Q: The target is an Hpt domain-containing protein from Arthrobacter.

Target sequence: MTAVAAEVPLVLDSVLEKLSTDLGDHDGSMRRRFITNYVELWEHRYGRVSGAVLARDAEDAMDAILSLKISSSMVGAGRLGRMAEHFEGLVQGQLFDAAATLLDDLRACGMSTTAQLRNYHLAQ

Starting minibinder: KKKKKKRKKKRKKYFKKLKKSVIKLYIIIQKLPEEGGASEDETKKFFKEMNKFIDKKAKKIIRLIEKQ

Predicted structure:
Amino acid sequence: MTAVAAEVPLVLDSVLEKLSTDLGDHDGSMRRRFITNYVELWEHRYGRVSGAVLARDAEDAMDAILSLKISSSMVGAGRLGRMAEHFEGLVQGQLFDAAATLLDDLRACGMSTTAQLRNYHLAQ
Amino acid sequence: KKKKKKRKKKRKKYFKKLKKSVIKLYIIIQKLPEEGGASEDETKKFFKEMNKFIDKKAKKIIRLIEKQ
Repeated sequence: MTAVAAEVPLVLDSVLEKLSTDLGDHDGSMRRRFITNYVELWEHRYGRVSGAVLARDAEDAMDAILSLKISSSMVGAGRLGRMAEHFEGLVQGQLFDAAATLLDDLRACGMSTTAQLRNYHLAQ
Repeated sequence: KKKKKKRKKKRKKYFKKLKKSVIKLYIIIQKLPEEGGASEDETKKFFKEMNKFIDKKAKKIIRLIEKQ
């Protein structure tokens, strides 16, 4: 876990409460489906980011990073969103070697985030 | 005053609007009365298409704001 993300919670409960309100979600089923799909797409999103960074493909890396950043903000994945923001800056600066050194941290953060979402927000 | 700060605030505003649009589209597919809501497969397809939509719109928003 990098110092950039260390002080941000893995999941921001207030964002998930707002998501339920925005959905008009009486029994929580719509929020759970939204979160489930976010969790199930994590490996795909990580693969897009890591593949594009290692290939030094700036256009695809930016697409993958922005997709990760925005989707993370919708489910309250605050730490993962902050890491995506850091990756965005690195790729914009063409700093692919620096971005590559952080891919393991990104993966670990995403695994912790999806585990928390599964264990605390889908276990009902 | 400064163009850089104004661009950052404008970018944040448009990304917030983008997120709201995704939520509205998700609500629509989940509340379609004739189908009893979206199936699991339709929901997966929605999120895959949402990724493509987000990529395209976010990149376009950044390009438009940076050109100002």

A: The structures and binding effects discussed here are computed, so they are plausible guesses rather than measurements.

Q: Trial 1 is Y26F, in the binder's first helix. The tyrosine rests against target L23, M30 and F34 and hydrogen-bonds to the backbone of the latter two. Would the variant be predicted to lose grip?

A: Yes, its predicted grip loosens, and no reliable pose emerges. Phenylalanine keeps the ring but lacks the hydroxyl, which suggests those backbone hydrogen bonds help seat the helix.

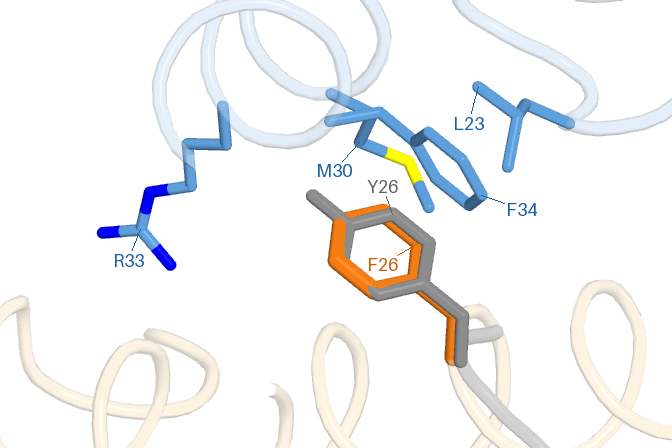
Y26F beside target L23, M30, R33 and F34, with the old side chain gray, the new one orange and target residues blue. Throughout, dashed lines are the polar contacts of just the one model drawn; the text goes by what most predictions agree on, which may be fewer bonds.

Q: Trial 2 makes I27T, where the binder's isoleucine touches target L23 and M30. Is that expected to harm or help the complex?

A: It is predicted to be very harmful, leaving the binder's placement uncertain. Threonine is smaller and more polar, so it probably covers this greasy patch poorly.

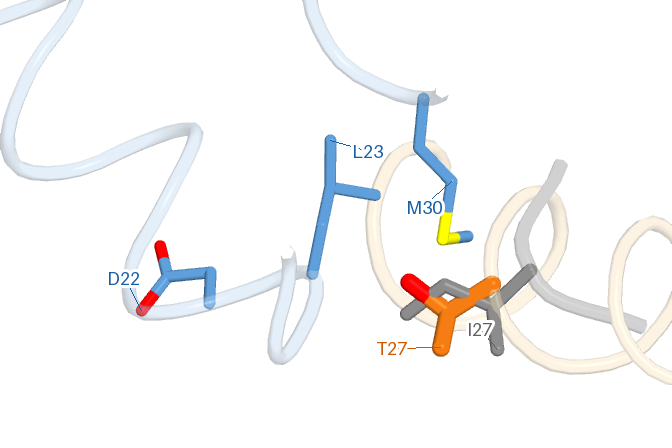
I27T with target D22, L23 and M30.

Q: In the binder's second helix, K59 forms salt bridges with target E59 and D63. How would predicted binding shift with K59R in trial 3?

A: It would probably strengthen. Arginine keeps the bridge to D63 and lies against both acidic residues, so its longer side chain and broad, flat tip may add useful surface contact. This becomes the running best.

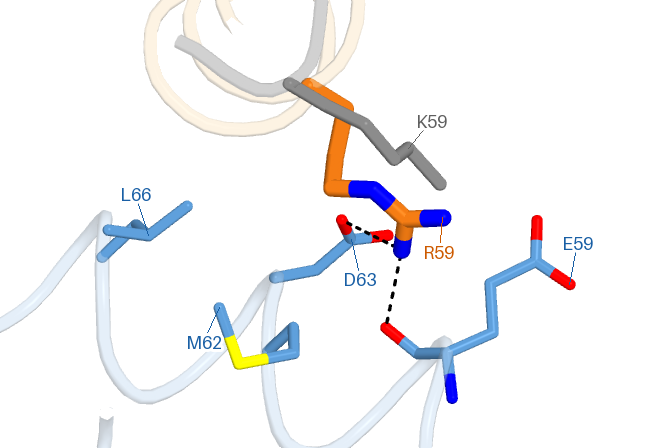
K59R with target E59, M62, D63 and L66.

Q: Trial 4 is F47E, replacing a second-helix ring that sits against target F34, N37 and L41. Is it predicted to improve on the running best?

A: No, it is a large step backward, with no dependable pose. Glutamate likely gives up the ring's packing and pushes a charge against a mostly nonpolar surface.

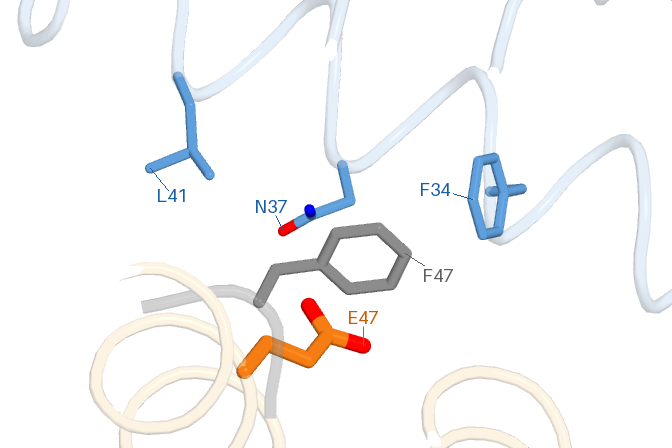
F47E with target F34, N37 and L41.

Q: Binder E40, early in the second helix, only grazes target R33 in the running best. Would E40M, trial 5, loosen the modelled grip?

A: Yes, greatly, and the complex has no trustworthy arrangement. So light a contact hardly explains this. The glutamate does form a salt bridge with R33 in the starting design, so its charge may matter.

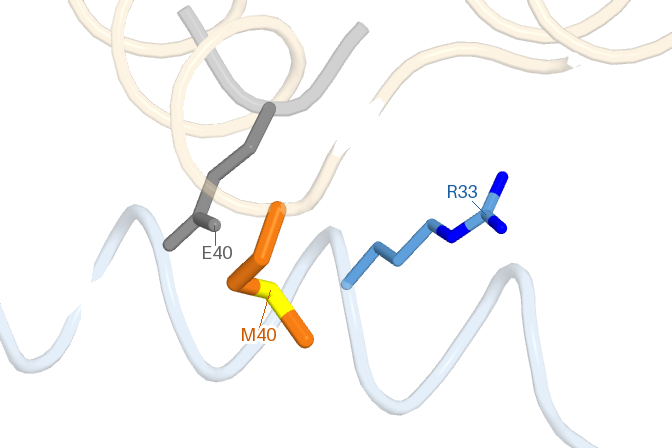
E40M with target R33.

Q: Trial 6 is Y26M, at the binder tyrosine that lies on target L23, M30 and F34 and bonds to the backbone there. Is it harmful or helpful in the prediction?

A: Very harmful, and no convincing pose is found. Methionine is hydrophobic but has neither ring nor hydroxyl, so it probably sacrifices both shape fit and hydrogen bonding.

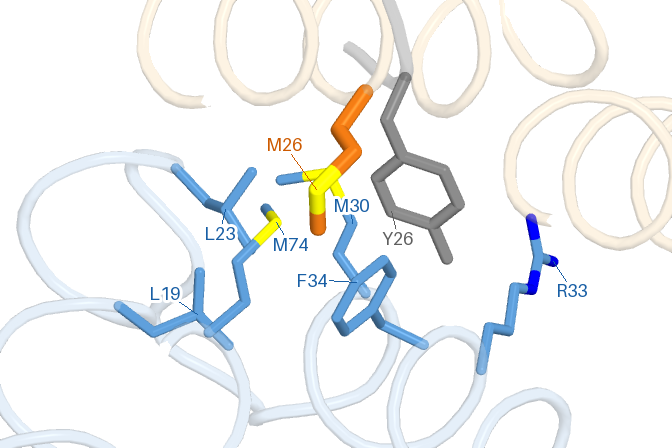
Y26M with target L19, L23, M30, R33, F34 and M74.

Q: Trial 7 combines K1S and K19E. Binder K1, at the chain's tip, has no lasting target contact, while K19 in the first helix touches target I70 and M74 and hydrogen-bonds to S73. How would binding be expected to shift?

A: It would probably strengthen, and both substitutions enter the running best. E19 keeps the lysine's contacts. Binder F15 now reaches target L66, binder K16 bonds to target S73, and binder I23 moves from target F34 to L19. Trimming the positive charge of a lysine-rich helix may help it settle, but neither substitution can be credited alone.

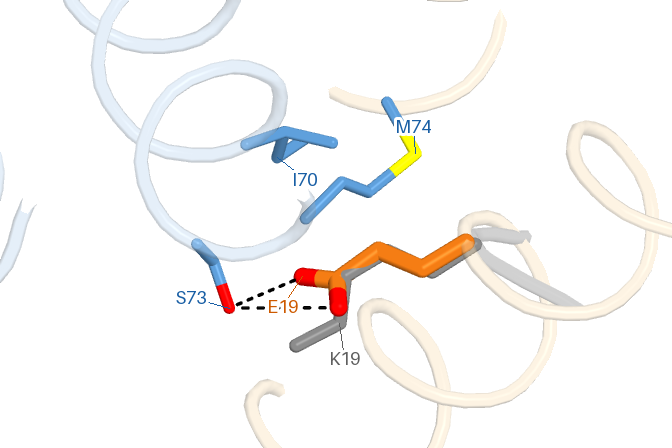
K19E with target I70, S73 and M74.

Q: Trial 8 is R59M. The binder's arginine lies along target E59 and D63, forms salt bridges with both and bonds to the backbone of E59. Is the variant a predicted improvement?

A: No, it is roughly equal, and arginine stays. Methionine gives up the polar contacts and leans on target M62 and L66 instead. Hydrophobic packing apparently makes up for the lost charge pairing.

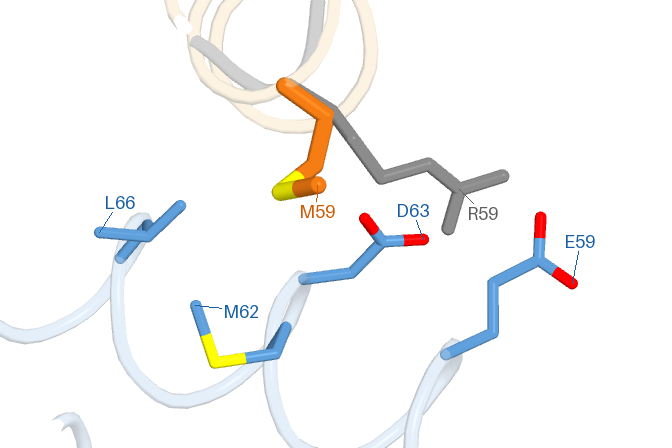
R59M with target E59, M62, D63 and L66.

Q: Trial 9 pairs E40W with D55N in the binder's second helix. E40 forms a salt bridge with target R33, while D55 forms one with target R48, touches D63 and hydrogen-bonds to S67. Would the predicted grip loosen?

A: Yes, sharply, and the pose becomes unreliable. Each substitution removes a negative charge facing a target arginine, a plausible cause, and tryptophan adds bulk. Their shares of the loss cannot be separated.

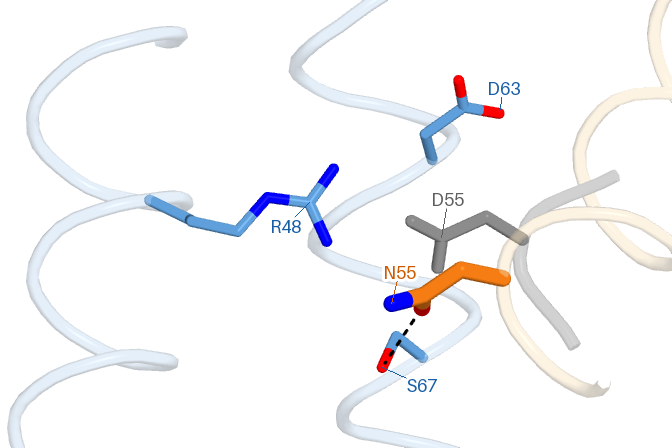
D55N with target R48, D63 and S67.

Q: Trial 10 makes F15I in the binder's first helix, where the ring covers target L66 and I70. Is that computed to be harmful or helpful?

A: Helpful, and it joins the running best. Isoleucine keeps both contacts, while binder L18, I23 and I27 pick up target I70, M74 and D22, respectively. Binder I23 leaves target L19, and binder Y26 and Q30 lose hydrogen bonds to target F34 and R33. The smaller side chain may let the helix nestle more snugly.

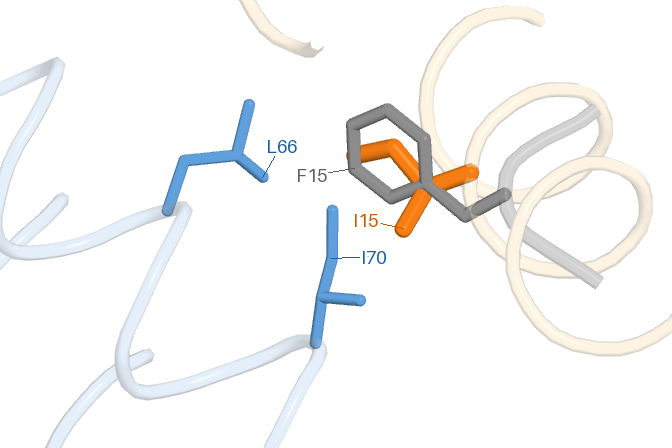
F15I with target L66 and I70.

Q: Trial 11 combines Y26F and Q30Y. Both original binder residues touch target L23 and M30, and Y26 also contacts F34 and bonds to the M30 backbone. How would predicted binding shift?

A: It would likely weaken a great deal. F26 keeps the packing without the hydrogen bond, and Y30 rests on target M30 and R33, away from L23. Binder K16, E19 and I23 lose contacts with target S73, I70 and M74, respectively. The helix seems to shift, and either substitution could be responsible.

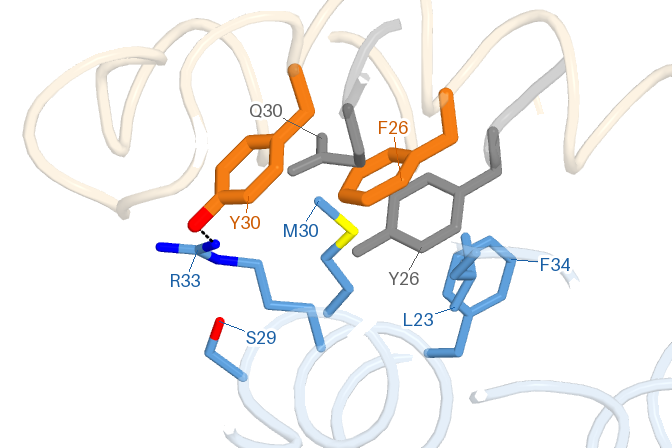
Y26F and Q30Y with target L23, S29, M30, R33 and F34.

Q: Trial 12 is I61T, at a second-helix binder position with no consistent target contact. Is it predicted to beat the running best?

A: No, it is a big step backward. Threonine makes no steady contact either, so direct interactions don't explain it. The binder gains hydrogen bonds to target R33 and F34, but its first helix loses contacts at target I70 and S73. Perhaps isoleucine supports the binder's own fold.

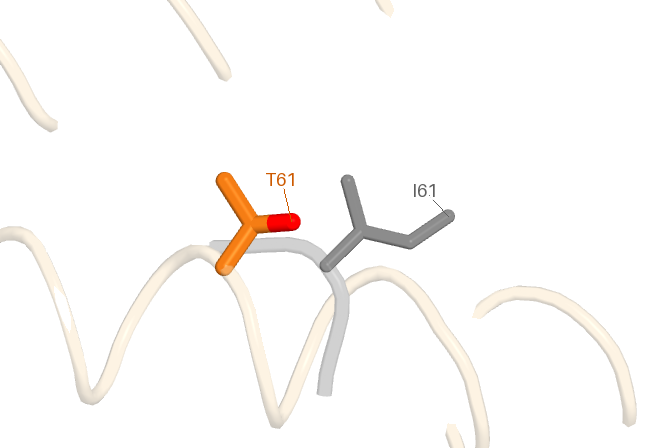
I61T, with no target residue near enough to draw.

Q: Trial 13 makes Y26F alone in the current running best, where the tyrosine lies on target L23, M30 and F34 and bonds to the M30 backbone. Would it be expected to lose grip?

A: Yes, its predicted grip is far looser. The ring keeps its neighbors and adds target R33, but the backbone bond disappears. Despite some gains nearby, binder I15, K16 and L18 lose their hold on target L66, S73 and I70. The hydroxyl probably helps position the whole helix.

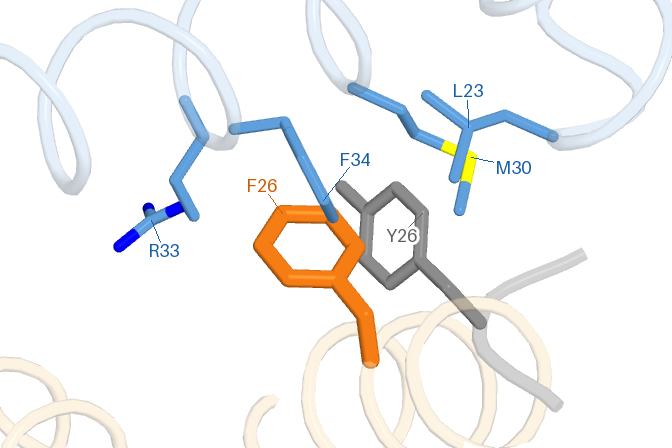
Y26F with target L23, M30, R33 and F34.

Q: Trial 14 joins R11K with Q30Y in the binder's first helix. R11 forms a salt bridge with target E88, and Q30 touches target L23 and M30. Is the pair predicted to harm or help?

A: It is very harmful. Lysine preserves the bridge, while tyrosine bonds to target S29 and lies on M30 and R33. The second helix gains contacts, but the first loses some at target L66, S73 and M74. The bulky ring may displace that helix, though this pair cannot establish it.

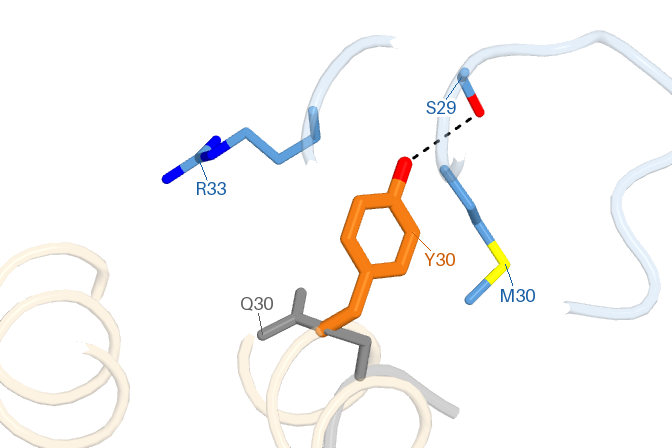
Q30Y with target S29, M30 and R33, the old binder laid onto the new pose.

Q: Trial 15 is Q30Y by itself, replacing the binder glutamine that sits against target L23 and M30. How would modelled binding change?

A: It would likely weaken greatly, so this substitution is damaging even alone. Tyrosine again bonds to target S29 and touches M30 and R33, abandoning L23. Binder V22 and I23 reach target F34, but contacts with target L66, I70 and S73 are lost. The ring seems to pull the helix out of its favored seat.

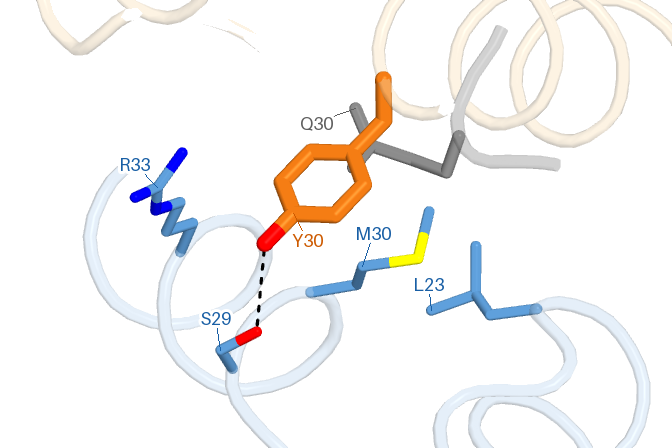
Q30Y with target L23, S29, M30 and R33.

Q: Trial 16 is E19M. The binder's glutamate lies against target I70 and M74 and hydrogen-bonds to S73. Is this a predicted improvement?

A: No, it is a major step backward. Methionine touches all three but loses the hydrogen bond. Binder K16 also loses its bond to target S73, and binder L18 and I23 slip off target I70 and M74. Lysine and glutamate both bond to that serine, so the position probably needs a polar tip on a long stem.

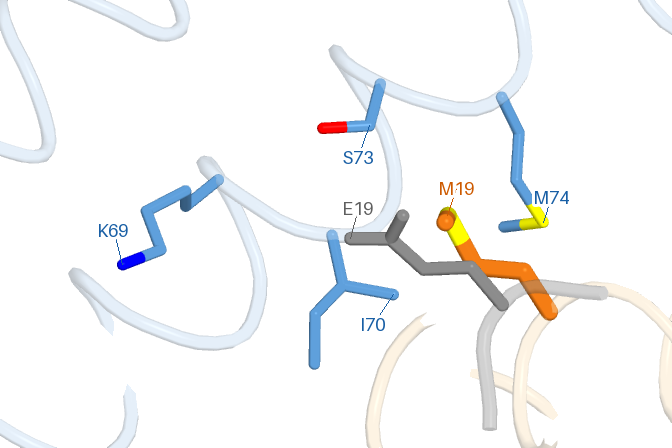
E19M with target K69, I70, S73 and M74.

Q: Which design is best overall?

A: The one from trial 10, carrying K1S, F15I, K19E and K59R. It is predicted to bind far better than the start, with a confidently modelled interface.

Final sequence: SKKKKKRKKKRKKYIKKLEKSVIKLYIIIQKLPEEGGASEDETKKFFKEMNKFIDKKARKIIRLIEKQ

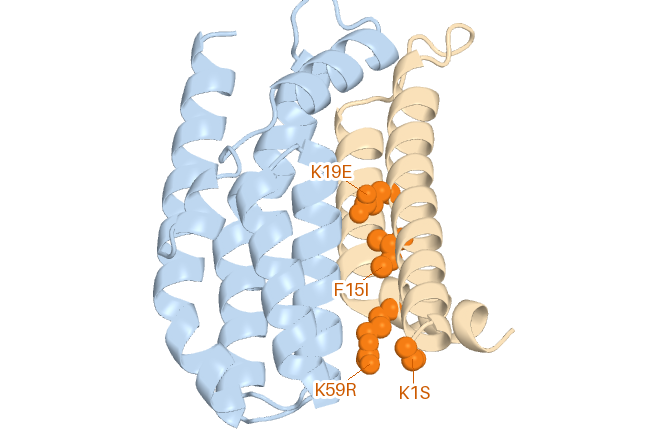
The whole final complex, with the target pale blue, the binder pale orange and side chains that differ from the start as orange spheres.

Q: What does this target want from a binder?

A: The predictions favor hydrophobic packing held in place by a few polar anchors. On the binder's first helix, that means isoleucine over phenylalanine at 15 against target L66 and I70, a long polar side chain at 19 for target S73, and isoleucine at 27 against target L23. Position 26 wants tyrosine, with its ring on target L23, M30 and F34 and its hydroxyl available to the backbone. At 30, glutamine fares much better than tyrosine.

On the second helix, they favor phenylalanine at 47 against target F34 and N37, and a long side chain at 59 that packs well, whether arginine or methionine. Acids at 40 and 55, near target arginines, look worth keeping, although 55 is never changed alone. The predictions argue against removing the hydrogen-bonding groups at 19 and 26, and against the polar replacements tried at 27, 47 and even 61, which has no steady contact with the target.